User: The target is a nucleotidyltransferase domain-containing protein from Thermococcus sp.

Target sequence: MSIIEQLRRDFRPFKDDCMGILLYGSYVRGEATERSDVDVCLVNPKAGTYERVLERLGGKYDVKVFEELPLYIQIEVIKNHRVIYGDELELSEYFYRFRKL

Starting antibody Fv, numbered sequentially along each chain: VH: EVQLQESGPSLVKPSQTLSLTCSVTGDSITNYEWSWIRKFPGNKLEYMGYISYSGGTYYHPSLKSRISITRDTSKNQHYLQLSSVTTEDTATYYCANFSFSYWGEGTLVTVSA VL: DIVLTQSPATLSVTPGDSVSLSCRASQSVSAELHWYQQKSHESPRLLIKYAKFRESGIPSRFSGSGSGTDFTLSINSVETEDFGMYFCQQSYQLPFTFGGGTKLEIK

A model of the two together, with the target as the first chain:
Amino acid sequence: MSIIEQLRRDFRPFKDDCMGILLYGSYVRGEATERSDVDVCLVNPKAGTYERVLERLGGKYDVKVFEELPLYIQIEVIKNHRVIYGDELELSEYFYRFRKL
Amino acid sequence: EVQLQESGPSLVKPSQTLSLTCSVTGDSITNYEWSWIRKFPGNKLEYMGYISYSGGTYYHPSLKSRISITRDTSKNQHYLQLSSVTTEDTATYYCANFSFSYWGEGTLVTVSA
Amino acid sequence: DIVLTQSPATLSVTPGDSVSLSCRASQSVSAELHWYQQKSHESPRLLIKYAKFRESGIPSRFSGSGSGTDFTLSINSVETEDFGMYFCQQSYQLPFTFGGGTKLEIK
């Protein structure tokens, strides 16, 4: 099972509780050495969602909230990610407006 | 297609416990988190709380002493209990998923002596 | 709790008119503001998520705008099926809260 298929299965319960759920970091850049440190980013999660994700998946994935990341990390996520869940058009439009801010 | 249906008594007496069932078809309830919302006369909506995938709960602070949300995964149902009701608890009660993309049809519960 | 104030309480319009509905939050909710339609004897229906993004299947005559505390739902050229109640809802902070609603009715 590919990492993308595994992520889609594990994050399915949260797919409608965020604007997006993204894979990012060294795994996307082809620099990963350990699968236990798979970086996942929640875009615009509803209140309470991050806590529920950590409760269920925090031991398996390194989960961050996009809007709480430092700017230079946010820019890296925008440039280099894989969409696990989320409408790619909505995300693209959100990221475009985010960069203009 | 996920469908939700509320059921339970339409009339409850003051001081009793209001008990409602949400029956889910079209998918397993373990794939969602479940919320209860009520609409009072005059169109005021109130979020009541949710039950998470692990069975943990969140309750609106004003209801915390009186509310219980539970589930039975073998029956594909989740439940609302509201104790010590008064006439101010008269409302249409809805079940929904956490993101509010699926709603039940709603059931009117009248609290009256 | 975050209070959402909708105005006006009632809009009486003729089909074909364009309208704007206001929702104001008592504190910033960023873009975490969503719009629902509820017709008589029906459940609420999600129209607009995250202030401006239409849910799948929602006609393009519905649009949303705003961020922070001031939000607007616009309906360009109201159709007869659009009459009913409209609610805003914030998901920025628990408990989630709803506005008091705007009734869109035929003149």
């Amino acid at each position: 099972m590919s990492i993308i298929e595994q992520l889609r299965r594990d994050f399915r319960p949260f797919k409608d509780d965020c604007m997006g759920i993204l894979l990012y970091g060294s795994y996307v850049r082809g620099e990963a050495t350990e699968r236990s440190d798979v970086d996942v980013c929640l875009v615009n999660p509803k209140a309470g969602t991050y806590e529920r994700v950590l409760e269920r998946l925090g031991g398996k994935y390194d989960v961050k909230v996009f809007e709480e990341l430092p700017l230079y990390i946010q820019i890296e996520v925008i440039k280099n990610h894989r969409v696990i869940y989320g409408d790619e058009l909505e995300l693209s439009e959100y990221f475009y407006r985010f960069r203009k801010l | 297609e996920v469908q939700l249906q509320e059921s339970g008594p339409s009339l409850v007496k003051p001081s009793q416990t209001l008990s409602l069932t949400c029956s889910v078809t079209g998918d397993s309830i373990t794939n969602y988190e479940w919320s209860w919302i009520r609409k009072f006369p005059g169109n005021k909506l109130e979020y009541m709380g949710y039950i998470s995938y692990s069975g943990g709960t969140y309750y609106h602070p004003s209801l915390k002493s009186r509310i219980s949300i539970t589930r039975d995964t073998s029956k594909n149902q989740h439940y609302l209990q509201l104790s010590s009701v008064t006439t101010e608890d008269t409302a249409t009660y809805y079940c929904a998923n956490f993101s509010f993309s699926y709603w039940g049809e709603g059931t009117l519960v009248t609290v009256s002596a | 709790d975050i209070v959402l104030t909708q105005s006006p309480a009632t809009l009486s319009v003729t089909p074909g008119d364009s309208v704007s509905l206001s929702c104001r939050a008592s504190q910033s909710v960023s873009a975490e503001l969503h719009w629902y339609q509820q017709k008589s004897h029906e459940s609420p229906r999600l129209l607009i998520k995250y202030a401006k993004f239409r849910e799948s299947g929602i006609p393009s005559r519905f649009s949303g705008s705003g961020s922070g505390t001031d939000f607007t739902l616009s309906i360009n050229s109201v159709e007869t099926e659009d009459f009913g109640m409209y609610f805003c809802q914030q998901s920025y902070q628990l408990p989630f809260t709803f506005g008091g609603g705007t009734k869109l009715e035929i003149k």

Advisor: All structures and outcomes here are computed predictions, not laboratory measurements.

User: What do heavy E33D and Y53F do?

Advisor: The design is superior by the score and becomes the running best. The shorter heavy D33 keeps the salt bridge to target R52 and remains near the like-charged target D17. Without its hydroxyl, heavy 53 loses a hydrogen bond to the target P13 backbone. It also leaves target P13 and F14 while still resting against R56. These contacts do not explain the gain.

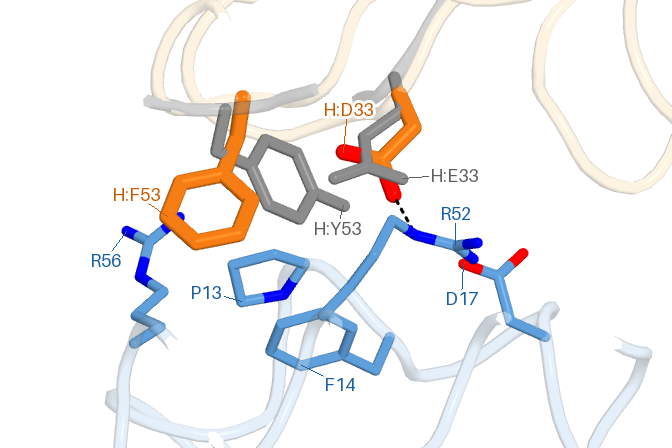
Heavy Y53F and E33D, with old side chains gray, new ones orange, and target P13, F14, D17, R52 and R56 blue. Each close-up shows one of several predicted models, with close polar atoms joined by dashes; the text follows the consensus of the predictions, so the two can differ.

User: What about heavy F53Y with light F53L?

Advisor: This is far inferior by the score, so neither change is kept. Heavy F53 lies against target R56, and light F53 against target E90 and E93, but the variant cannot be placed reliably. Since the starting design accommodates heavy Y53, the light change may be the costlier one.

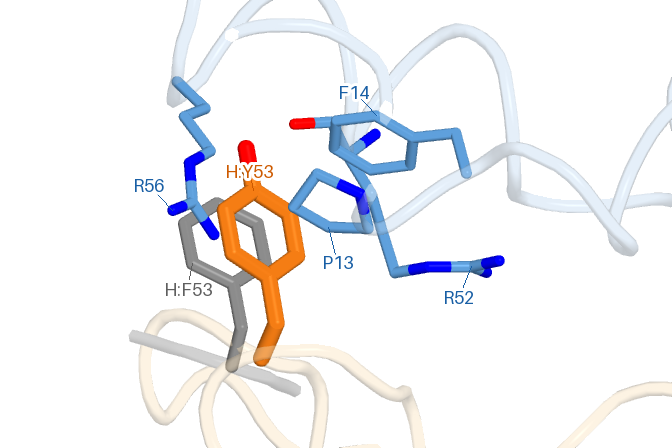
Heavy F53Y overlaid on the earlier pose, beside target P13, F14, R52 and R56.

User: And heavy D27S with heavy Y50W?

Advisor: They are predicted to destabilize the complex greatly and are dropped. Serine removes the charge that pairs with target R12, while tryptophan enlarges a ring lying against target R52. With no dependable pose, either could be responsible.

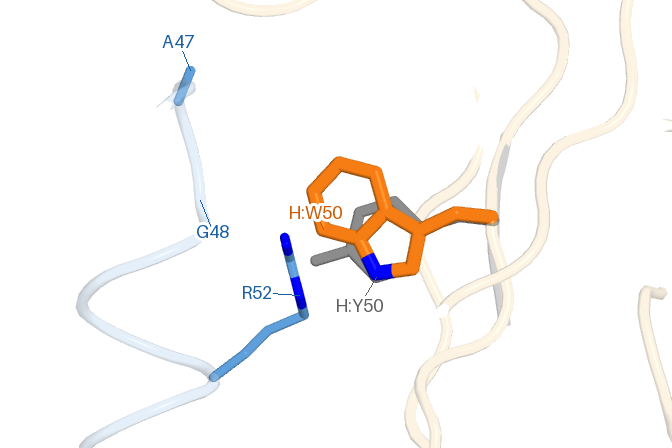
Heavy Y50W overlaid on the earlier pose, near target A47, G48 and R52.

User: How do heavy Y32G and S101K fare?

Advisor: The pair is predicted to stabilize the complex and joins the running best. Heavy Y32 only grazes target R12 and P13, and glycine makes no lasting contact. Heavy S101 brushes target D16, whereas lysine forms a salt bridge with it, despite target K15 nearby. Heavy S99 also gains a backbone hydrogen bond to target K46. The new charge pair plausibly helps, though its effect is not isolated.

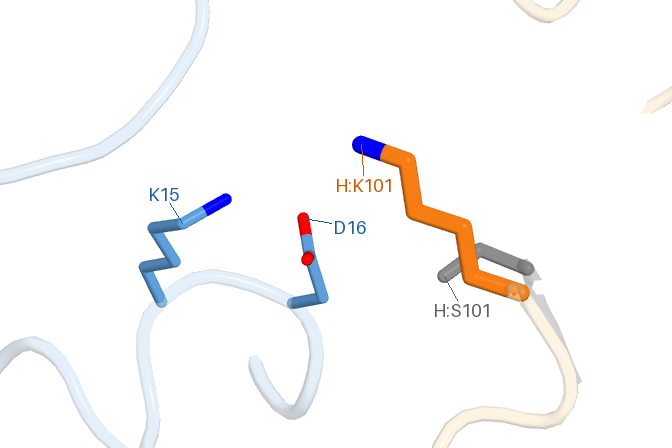
Heavy S101K with target K15 and D16.

User: What does heavy T30S do alone?

Advisor: It is about level by the score, and the running best keeps threonine. Both residues make a backbone hydrogen bond to target R56, suggesting that threonine's methyl group matters little.

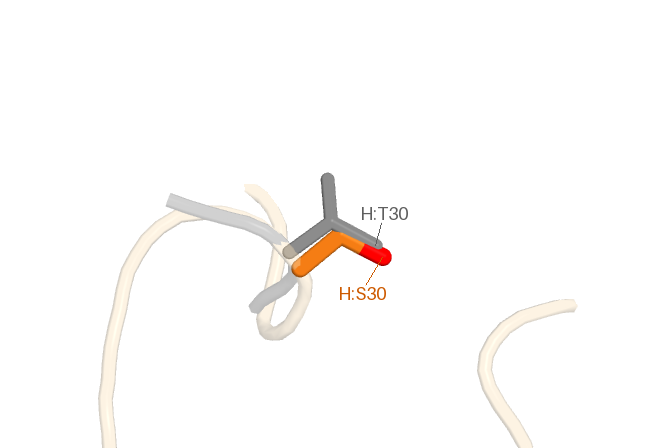
Heavy T30S, with no target residue near enough to draw.

User: What happens with light F53N and S91K?

Advisor: By the score the design is far inferior, and it is set aside. Asparagine removes the ring against target E90 and E93. Light S91 sits against target K46 and bonds backbone to backbone with target A47, so lysine there might bring crowding and repulsion. No reliable pose is available to check this.

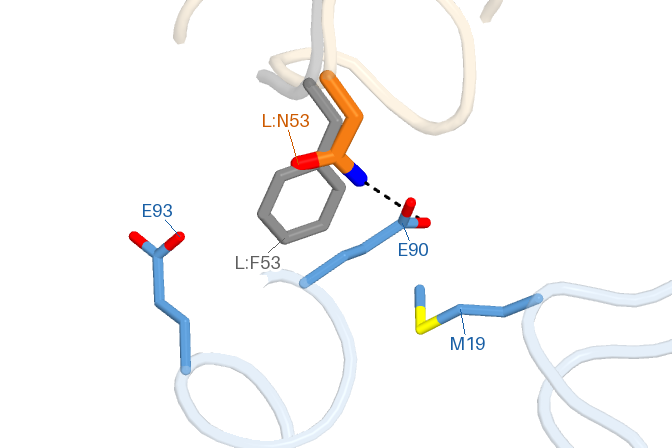
Light F53N with target M19, E90 and E93.

User: How about heavy F98I with light K52S?

Advisor: Strong destabilization is predicted, so the running best stands. Heavy F98 packs against target D17 and R52, and light K52 forms a salt bridge with target E93. Neither replacement holds a steady contact, and the antibody shifts on the target.

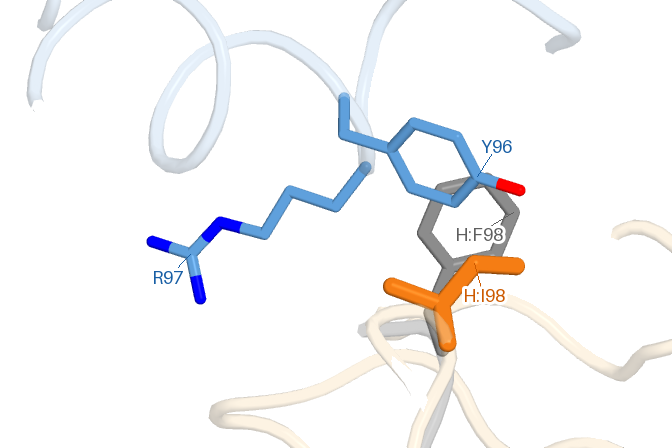
Heavy F98I, with the old binder overlaid on the new pose, near target Y96 and R97.

User: And heavy Y50D with light L94I?

Advisor: This pair is far inferior by the score and is discarded. Aspartate could in principle pair with target R52, but it removes the ring packed there. Isoleucine moves the branch point of a side chain touching target A47. The variant's placement is too uncertain to assign new contacts.

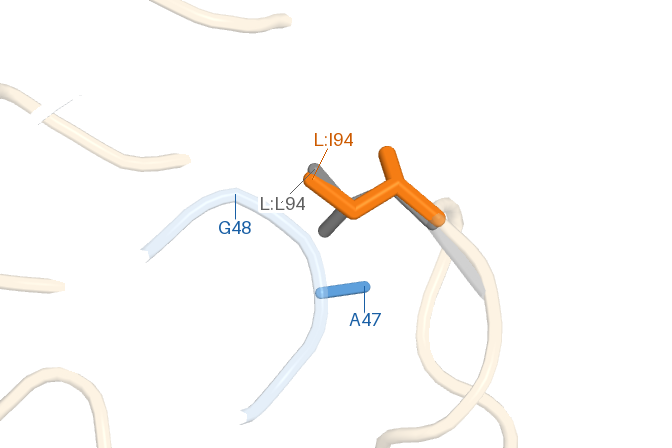
Light L94I overlaid on the earlier pose, beside target A47 and G48.

User: What comes of heavy F53Y with heavy S99G?

Advisor: They are predicted to destabilize the complex severely, and neither is retained. Heavy F53 lies against target E55 and R56, while heavy S99 touches target D16 and makes a backbone hydrogen bond to target K46. Glycine may loosen CDR-H3, but no trustworthy pose emerges to show it.

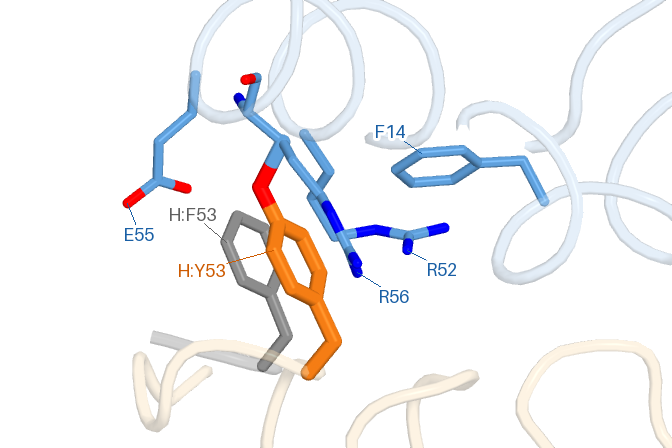
Heavy F53Y with target F14, R52, E55 and R56.

User: What about heavy D33S and F98Y?

Advisor: The result is far inferior by the score, leaving the running best in place. Both original residues contact target R52. Serine gives up the salt bridge, and tyrosine adds a hydroxyl that may fit poorly near target D17 and R52. The new arrangement is unresolved.

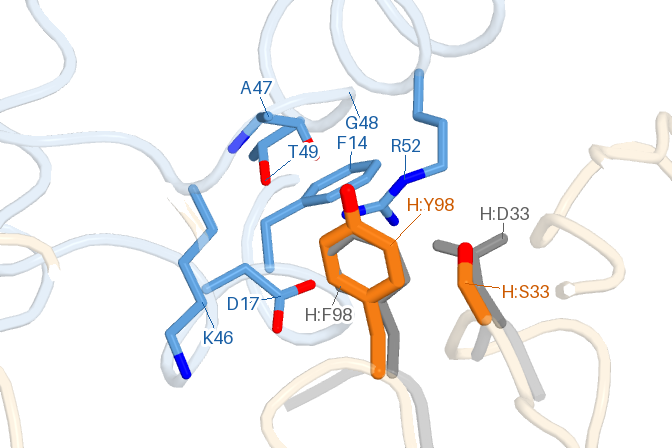
Heavy F98Y and D33S overlaid on the earlier pose, with target residues including D17, K46 and R52.

User: What does light K52M do alone?

Advisor: It is predicted to stabilize the complex and is carried forward. In CDR-L2, lysine forms a salt bridge with target E93 but sits near the positive target R97. Methionine packs against both, suggesting that a neutral chain suits this mixed-charge helix better. Elsewhere, heavy F53 gains contact with target R52, while target K46 gains packing from heavy F98 and trades its hydrogen bond with heavy S99 for one with light Y50.

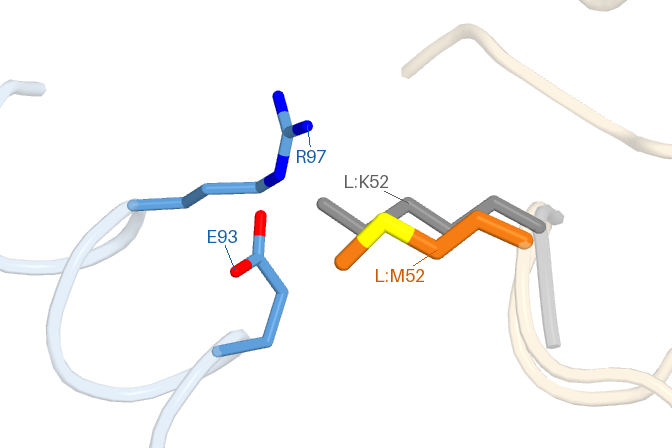
Light K52M with target E93 and R97.

User: How does heavy D27S fare with light F53H?

Advisor: The design is far inferior by the score and is not kept. Serine cannot maintain the salt bridge to target R12, and histidine puts a smaller, more polar ring where phenylalanine covers target M19, E90 and E93. Where this variant would sit is unclear.

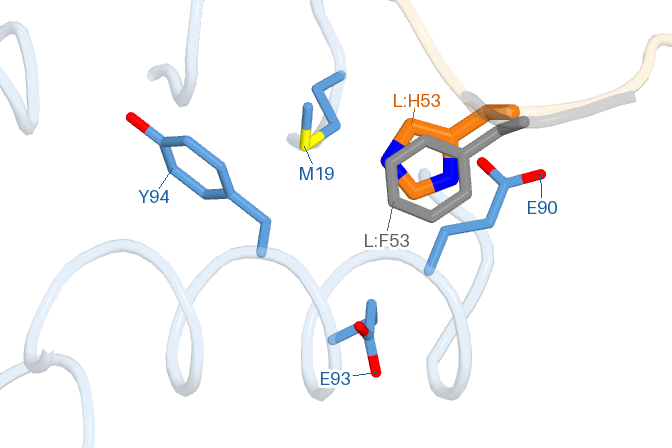
Light F53H overlaid on the earlier pose, beside target M19, E90, E93 and Y94.

User: And heavy S54G with heavy F98I?

Advisor: These are inferior by the score, so both are dropped. Glycine loses the hydrogen bond to target E55 and only skims target R56. Isoleucine merely brushes target D17 and R52, where phenylalanine packs against both and K46. Heavy F53 also loses its packing against target R52 and E55.

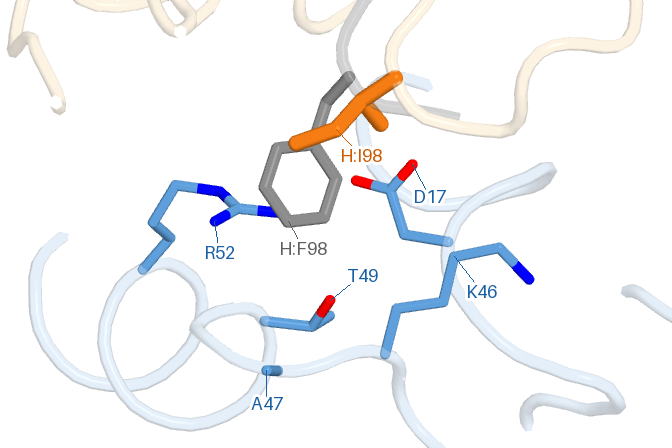
Heavy F98I with target D17, K46, A47, T49 and R52.

User: What happens with heavy S99K and light F53V?

Advisor: A large destabilization is predicted, and the running best is unchanged. The antibody adopts a different pose: heavy 99 leaves target D16 to hydrogen-bond with the backbone of target G58 and Y61, and light 53 leaves target M19, E90 and E93 for R35.

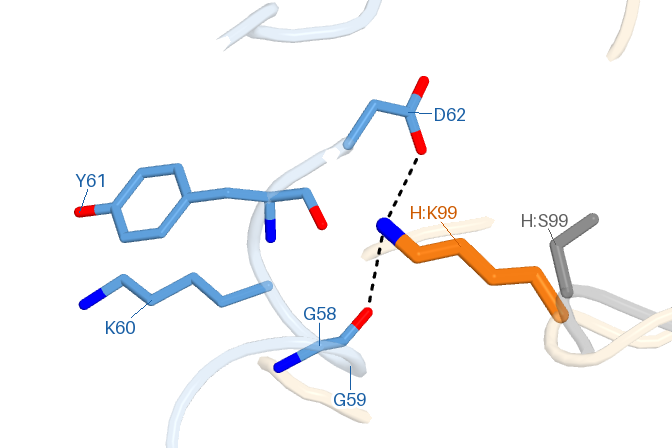
Heavy S99K, with the old binder overlaid on the new pose, near target G58 through D62.

User: How about heavy N31H and F98L?

Advisor: By the score they are far inferior, and neither stays. Heavy 31 touches the target only lightly either way. Leucine keeps the contact with target D17 but loses K46 and R52. Heavy F53 trades target R52 and E55 for F14, and heavy T30 loses its bond to target R56, suggesting a looser hold on that helix.

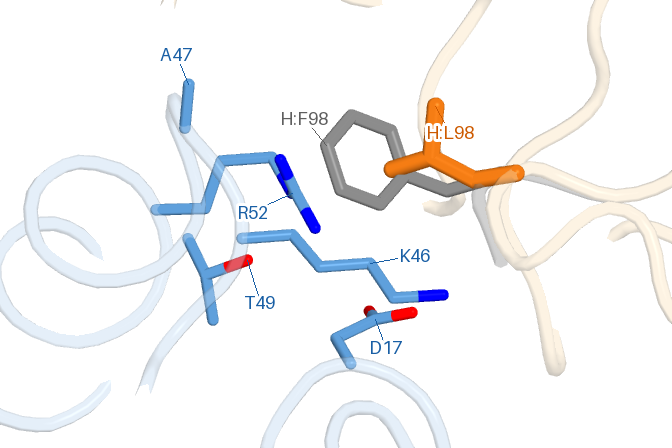
Heavy F98L with target D17, K46, A47, T49 and R52.

User: What do heavy F98R and light H34Y do?

Advisor: They are predicted to destabilize the complex and are not adopted. Arginine forms a salt bridge with target D17 and hydrogen bonds with target T49 and the A47 backbone. Light 34 goes from grazing target K46 to hydrogen-bonding with it. However, arginine puts positive charge against target R52, light Y50 loses bonds to target N44 and K46, and light F53 leaves target M19. Those costs may outweigh the new bonds.

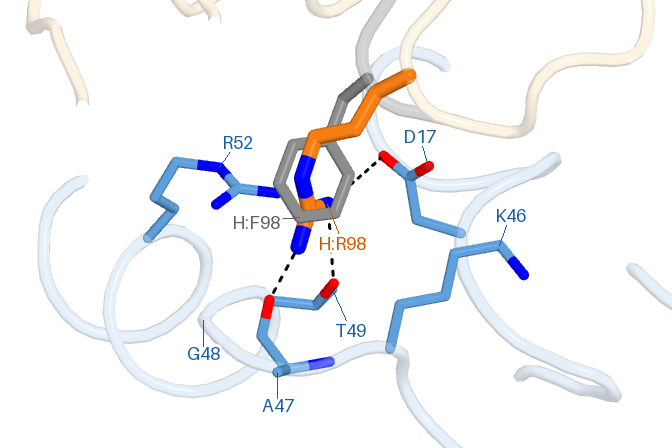
Heavy F98R with target D17, K46, A47, G48, T49 and R52.

User: Which design is best overall?

Advisor: The one carrying heavy Y32G, E33D, Y53F and S101K with light K52M. It is far superior to the start by the score, and its interface is confidently predicted.

Its sequence: VH: EVQLQESGPSLVKPSQTLSLTCSVTGDSITNGDWSWIRKFPGNKLEYMGYISFSGGTYYHPSLKSRISITRDTSKNQHYLQLSSVTTEDTATYYCANFSFKYWGEGTLVTVSA VL: DIVLTQSPATLSVTPGDSVSLSCRASQSVSAELHWYQQKSHESPRLLIKYAMFRESGIPSRFSGSGSGTDFTLSINSVETEDFGMYFCQQSYQLPFTFGGGTKLEIK

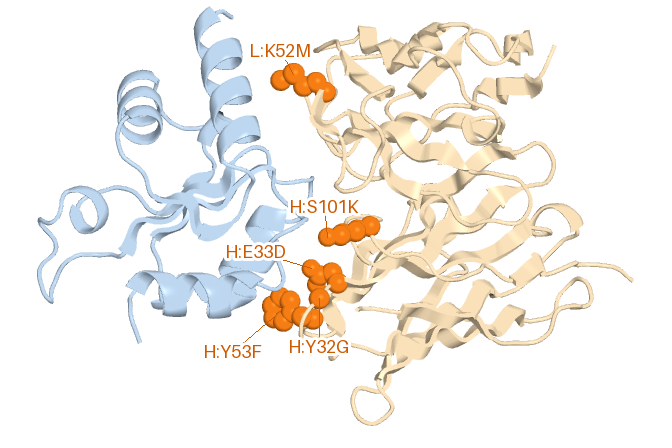
The whole final complex, target pale blue and binder pale orange, with side chains that differ from the start as orange spheres.

User: What does this target want from a binder?

Advisor: The predictions favor aromatic rings at heavy 50, 53 and 98 around target R52, with an acid at heavy 33 to pair with it. Heavy D27 and K101 supply opposite charges for target R12 and D16, and the heavy S54 hydroxyl meets target E55.

On the light chain, they favor Y50 against target M19, N44 and K46, F53 over target M19, E90 and E93, and neutral M52 across target E93 and R97. Light S91, L94 and F96 fit around target A47.

They disfavor lysine at light 52, and every design replacing heavy D27, Y50, F98 or S99, or light F53, is inferior by the score. Those replacements all come paired with another change, so individual blame is uncertain, but the most consistent lesson is to keep the phenylalanines at heavy 98 and light 53.